# Design review: a minibinder for an iron-sulfur cluster assembly accessory protein

Target, an iron-sulfur cluster assembly accessory protein from Gammaproteobacteria: MSFKITQQAARQIIQSAQEEDMQNLALRVAAKRKADGAIEYALGFDAPAGIDNISHQFEVQILIAPTSIDLLVGSVLDFAVPENETDPQFIFLNPNDPAFVPPGTD

Starting minibinder, 88 residues: GEIELKPNFLISVSINLEDGKRIFLFSGLTKKGEIPGHLIAFIDDLDDPEVVEKLREEVKKEIEKKLNVKVVEASAEDGILKFKIEKR

The site centred on the target strand from E40 to D46, with hydrophobic F90 and F92 to one side and K32 and K34 to the other. Binder S27 paired with the backbone of target L43, binder L10 lay against target L43 and F45, and binder I40, F42, I80 and K82 gathered around target E40.

All structures and outcomes here were computed, and none was measured at the bench. Each variant was compared with its parent, the best design up to that point.

## 1. F9V, L10P, K82L

Once F9V, L10P and K82L were introduced, predicted binding became weaker. The variant could not be placed reliably on the target. Proline may have distorted the loop at target L43 and F45, while leucine could not replace binder K82's salt bridge to target E40.

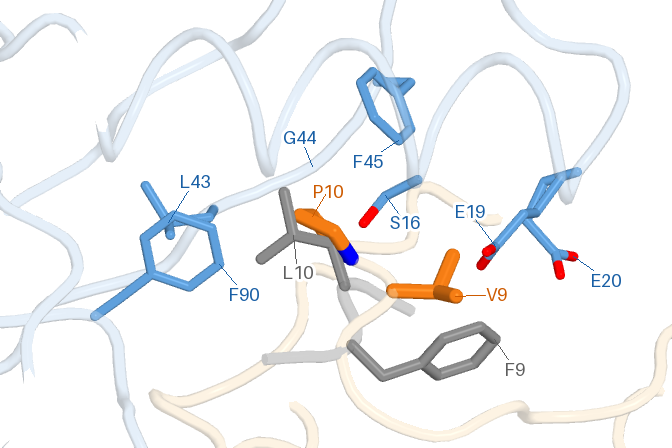
L10P and F9V near target E20, L43 and F45, with old side chains gray, new ones orange and target residues blue. These views use one predicted model apiece and draw its polar contacts as dashes; the text goes by what most predictions agree on, which may be fewer bonds.

## 2. L10Y, G28W, I80R

The predicted effect of L10Y, G28W and I80R was a large reduction in binding. No dependable pose emerged. Tryptophan may have crowded target Y41, and arginine brought positive charge to where binder I80 had rested against target K32 and K34.

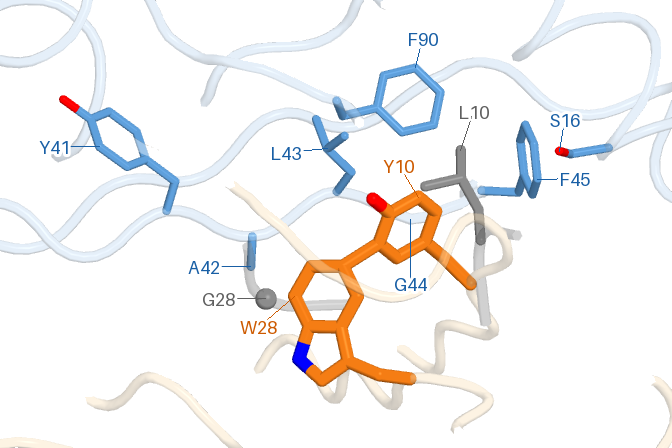
L10Y and G28W beside target Y41, L43 and F45.

## 3. L10F, S12A, S27R

The L10F, S12A and S27R variant was modelled as a weaker binder than its parent. Its placement was uncertain, but alanine lacked the hydroxyl with which binder S12 had hydrogen-bonded to the backbone of target F45, one plausible cost.

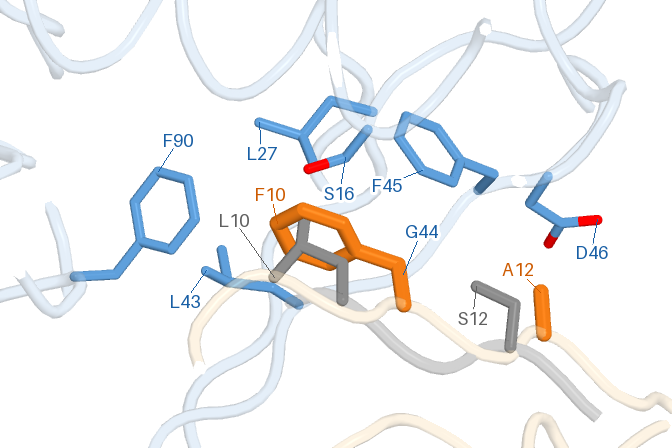
L10F and S12A near target L43, F45 and D46.

## 4. I11A, K32Y, I80Q

With I11A, K32Y and I80Q, the binder was predicted to become far weaker, and its pose was unresolved. Binder I11 and K32 had only grazed the target, so suspicion fell on the loss of I80's nonpolar packing against target K32, K34 and E40.

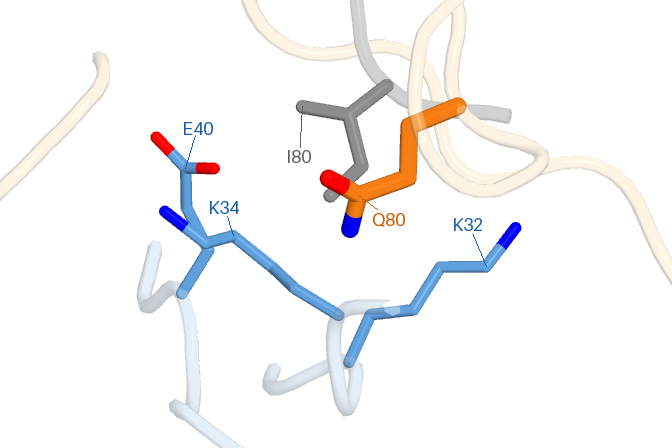
I80Q among target K32, K34 and E40.

## 5. L10H, I11F, F42Y

The computed effect of L10H, I11F and F42Y was a steep drop in binding. The complex was too uncertain to interpret directly. Histidine made a hydrophobic contact more polar, and tyrosine's hydroxyl may have fitted poorly where binder F42 had met target A30 and A31.

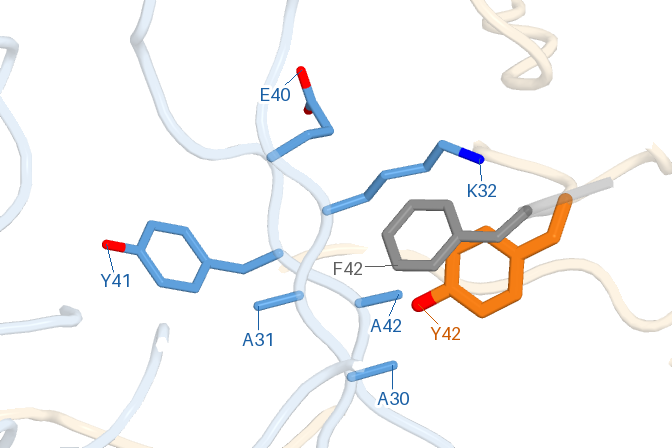
F42Y laid onto the parent's pose, near target A30, A31, K32 and E40.

## 6. N8S, G33Q, I80D

The N8S, G33Q and I80D variant was predicted to be much the weaker binder and had no reliable pose. Aspartate could have been repelled by target E40, serine offered less reach toward target F79, and losing glycine may have restricted a binder loop.

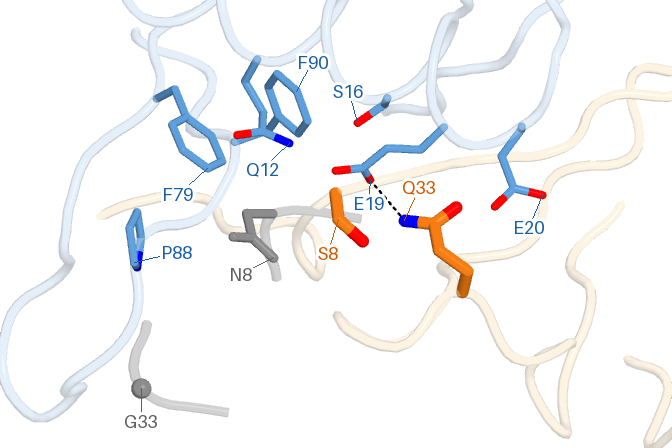
N8S and G33Q with target Q12, F79, P88 and F90.

## 7. N8G, S12A, D44E

Once N8G, S12A and D44E were in place, modelled binding weakened and the pose became doubtful. Binder D44 had made no lasting contact, so the likelier costs were the loss of N8's packing against target Q12 and F79 and of S12's hydrogen bond.

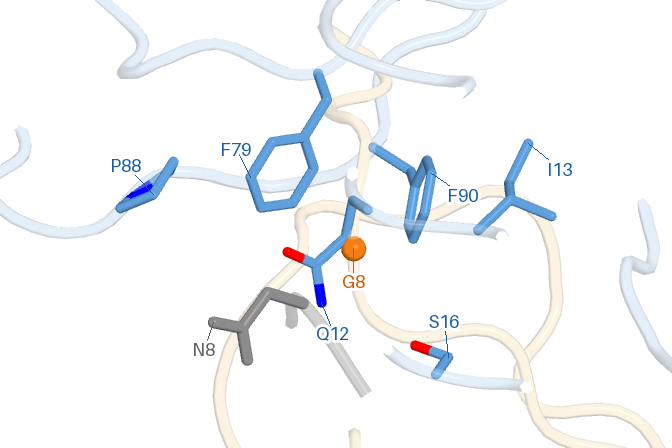
N8G laid onto the parent's pose, near target Q12 and F79.

## 8. F9N

The predicted effect of F9N on binding was an improvement, and this variant became the parent. Binder F9 had leaned on target E20, whereas asparagine only brushed target S16 and E19. A small polar residue probably suited this acidic surface better than an aromatic ring. The backbone of binder G33 also gained a hydrogen bond to target Q89.

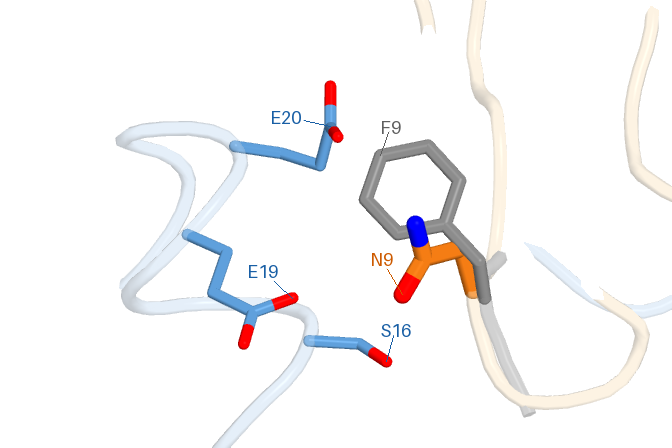
F9N beside target S16, E19 and E20.

## 9. I11L, K32Y, I40W

Built from the new parent, the I11L, K32Y and I40W variant was expected to bind far more weakly. It could not be positioned with confidence. Tryptophan may have been too large for the space binder I40 occupied against target E40 and A42.

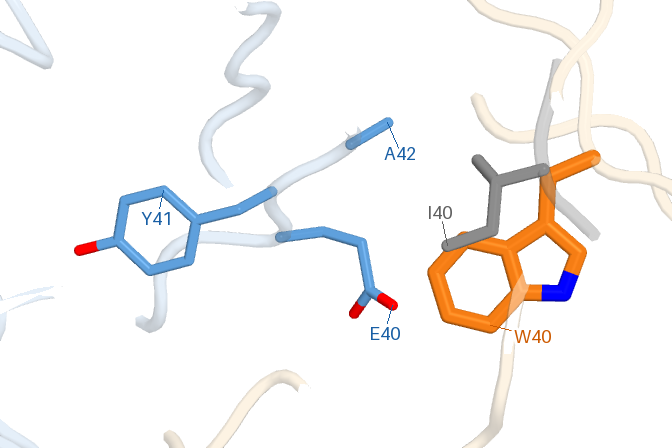
I40W near target E40, Y41 and A42.

## 10. I11Y, G28E, E34L

Once I11Y, G28E and E34L were introduced, predicted binding became far tighter, and all three were carried forward with F9N. Binder E34 had scarcely reached target Q89, but leucine settled against target L43 and F90. Covering that hydrophobic patch was a plausible source of the gain, although no variant isolated it. Binder Y11 made only light contact, and E28 sat near the like charge of target E40.

Nearby contacts shifted too. Binder L29 gained packing against target Y41, and binder L10 exchanged target S16 and F90 for I13. Binder N8 reached target F90 while losing its backbone hydrogen bond to target Q12.

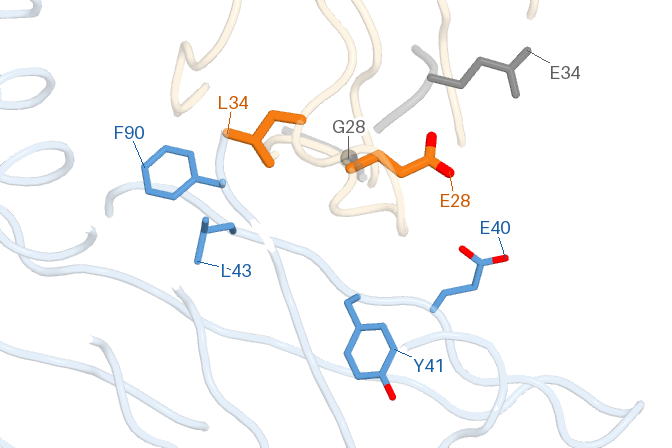
E34L and G28E near target E40, L43 and F90, with the old binder laid onto the new pose.

## 11. L29V, I40M, D78S

Judged against this parent, the effect of L29V, I40M and D78S was a large predicted reduction in binding. Valine kept the backbone pairing with target Y41 but lost packing against Y41 and L77, touching L43 instead. Serine lost the hydrogen bond to the backbone of target A35. These losses apparently outweighed the new contacts, including methionine's with target E40.

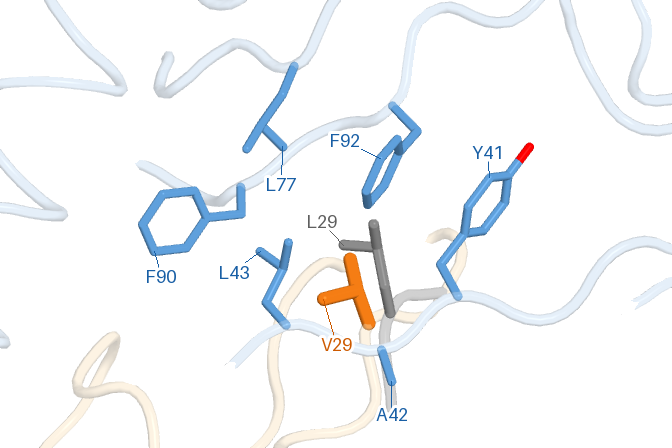
L29V among target Y41, L43, L77 and F92.

## 12. I40F

The I40F variant was computed to be a far weaker binder. Phenylalanine kept contact with target A42 and added E40, yet binder F42 lost its packing against target E40 and Y41, and binder N8 left target F90. This single replacement suggested that a ring here disturbed the neighbouring F42.

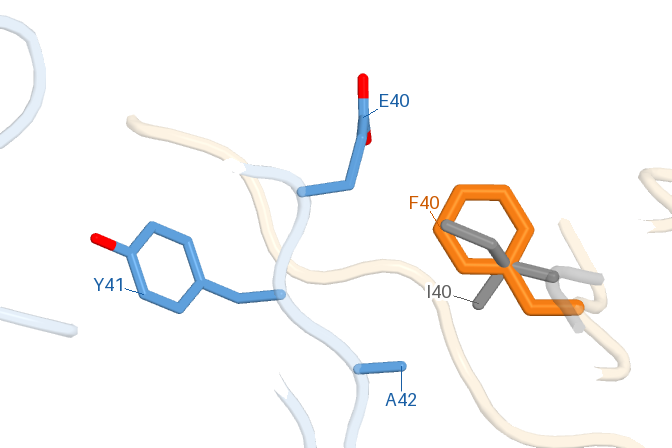
I40F beside target E40, Y41 and A42.

## 13. F26L, E28V, D78Y

With F26L, E28V and D78Y, predicted binding became much weaker. Leucine traded target D46 for A42, while tyrosine gave up both the packing against target K34 and the hydrogen bond to A35. Binder F42 again lost target Y41. Any benefit from removing the negative charge near target E40 was evidently too small to compensate.

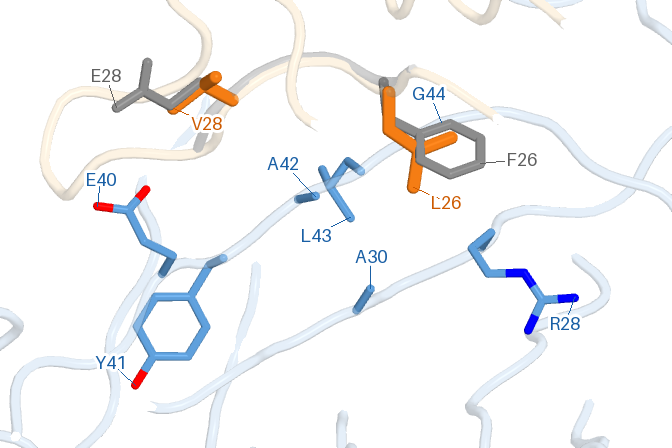
F26L and E28V near target R28, E40, A42 and G44.

## 14. D78E

The modelled effect of D78E on binding was about neutral, and the parent was retained. Glutamate preserved the contact with target K34 and the hydrogen bond to the backbone of A35, suggesting that either acidic side chain could serve.

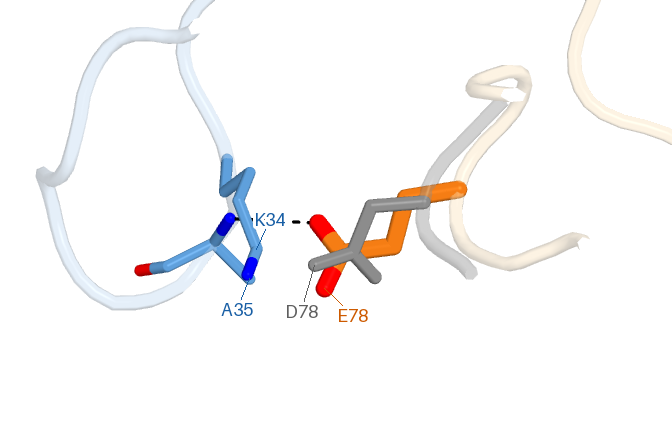
D78E beside target K34 and A35.

## 15. S12V, D78Y, I80Y

The S12V, D78Y and I80Y variant was a far weaker binder in prediction, with no trustworthy pose. Valine removed the hydroxyl that had bonded to the backbone of target F45, and two tyrosines may have crowded target K34.

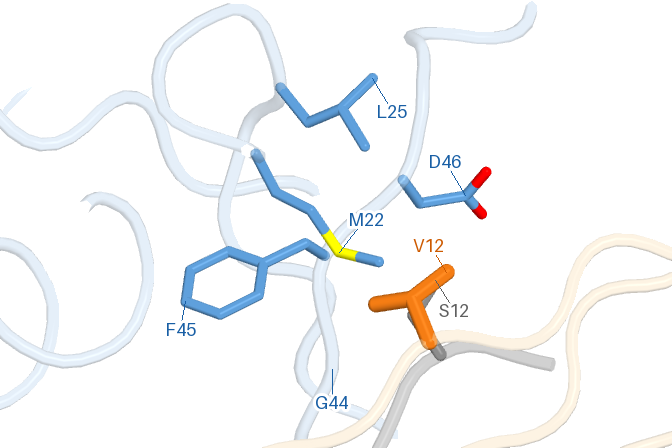
S12V near target M22, L25 and F45.

## 16. L10F, I40F, I80V

Once L10F, I40F and I80V were made, expected binding fell sharply and the binder's placement became unclear. I40F had been very costly alone, so the result said little about the ring at binder position 10 or the smaller side chain at 80.

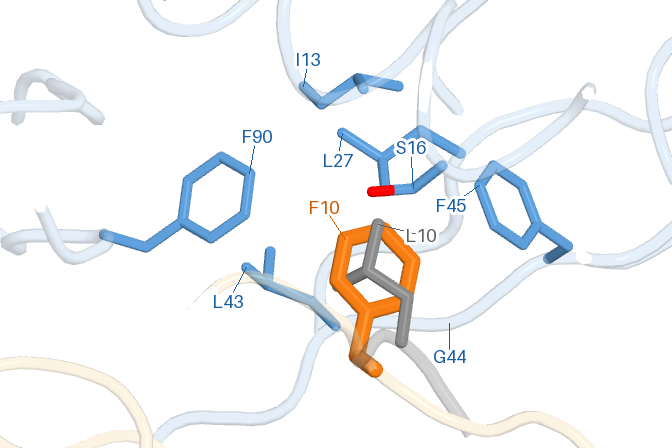
L10F among target I13, L43 and F45.

## 17. K31V, G33T, D44T

The predicted effect of K31V, G33T and D44T was a large loss of binding. With no reliable structure, the parent's modest contacts did not explain it. Valine may have fallen short of target F100, or replacing glycine may have strained the loop carrying binder L34.

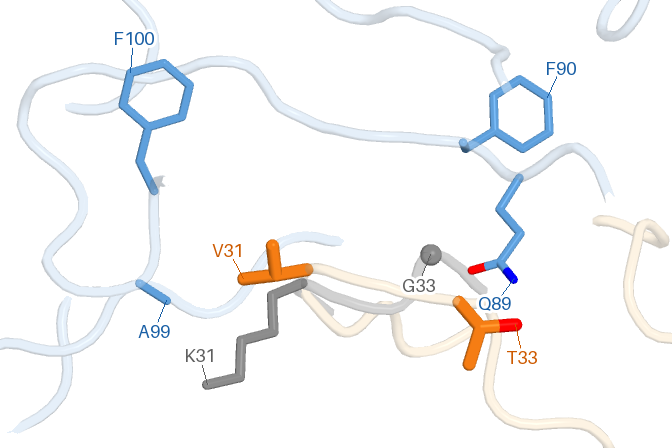
K31V and G33T near target Q89, F90 and F100.

## 18. F26W, T30W, I43F

The F26W, T30W and I43F variant was modelled as much weaker than its parent. Binder W26 touched more of the target strand and hydrogen-bonded to the backbone of target F45, while the other two replacements stayed peripheral. Binder F42 lost target Y41, but otherwise the contacts did not account for the decline.

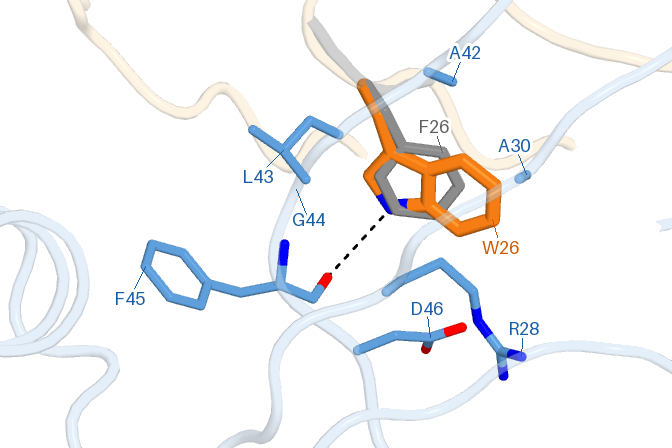
F26W against target R28, L43, F45 and D46.

## 19. F24H, T30Y, I40L

With F24H, T30Y and I40L, the binder was predicted to become far weaker, and no convincing pose remained. Binder F24 and T30 had only skimmed the target. Leucine's different branching may have fitted poorly against target A42, though the cause was not isolated.

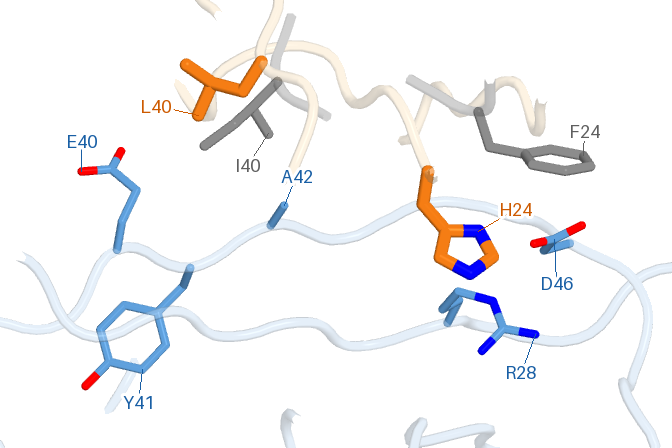
I40L and F24H near target R28, A42 and D46.

## The best design and what the target wants

Variant 10 ranked best, carrying F9N, I11Y, G28E and E34L. It had a confidently modelled interface and was predicted to bind far better than the start.

Final sequence: GEIELKPNNLYSVSINLEDGKRIFLFSELTKKGLIPGHLIAFIDDLDDPEVVEKLREEVKKEIEKKLNVKVVEASAEDGILKFKIEKR

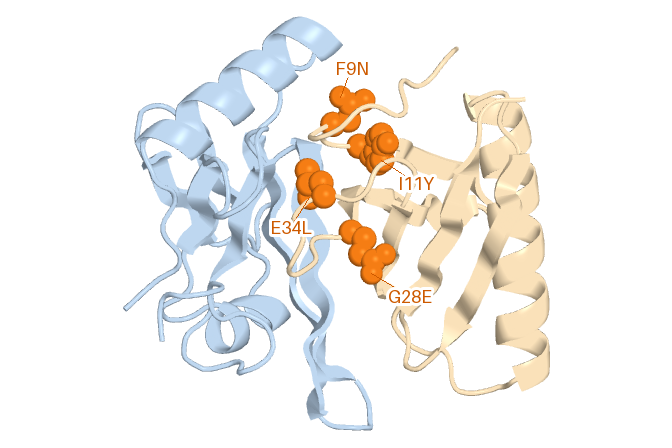
The final complex, with the target pale blue, the binder pale orange and side chains that differ from the start as orange spheres.

The predictions favored a binder that paired its backbone at S27 and L29 with target L43 and Y41, then surrounded that strand with hydrophobic side chains. In the best design these were leucines at binder positions 10, 29 and 34, phenylalanines at 26 and 42, and isoleucines at 40 and 80. Contact between binder F42 and target Y41 was lost in every weaker variant that kept a clear pose.

At the edges, the predictions favored polar asparagine over phenylalanine at binder position 9, serine at 12 to bond with the backbone of target F45, and either acidic residue at binder position 78 beside target K34. Binder K6 and K82 supplied salt bridges to target E19 and E20's distant counterpart on the central strand, E40.

The clearest replacement to avoid was phenylalanine at binder position 40. Every variant that replaced binder L10, S12, I40 or I80 was predicted to bind more weakly, although most carried several replacements, so the individual costs remained uncertain.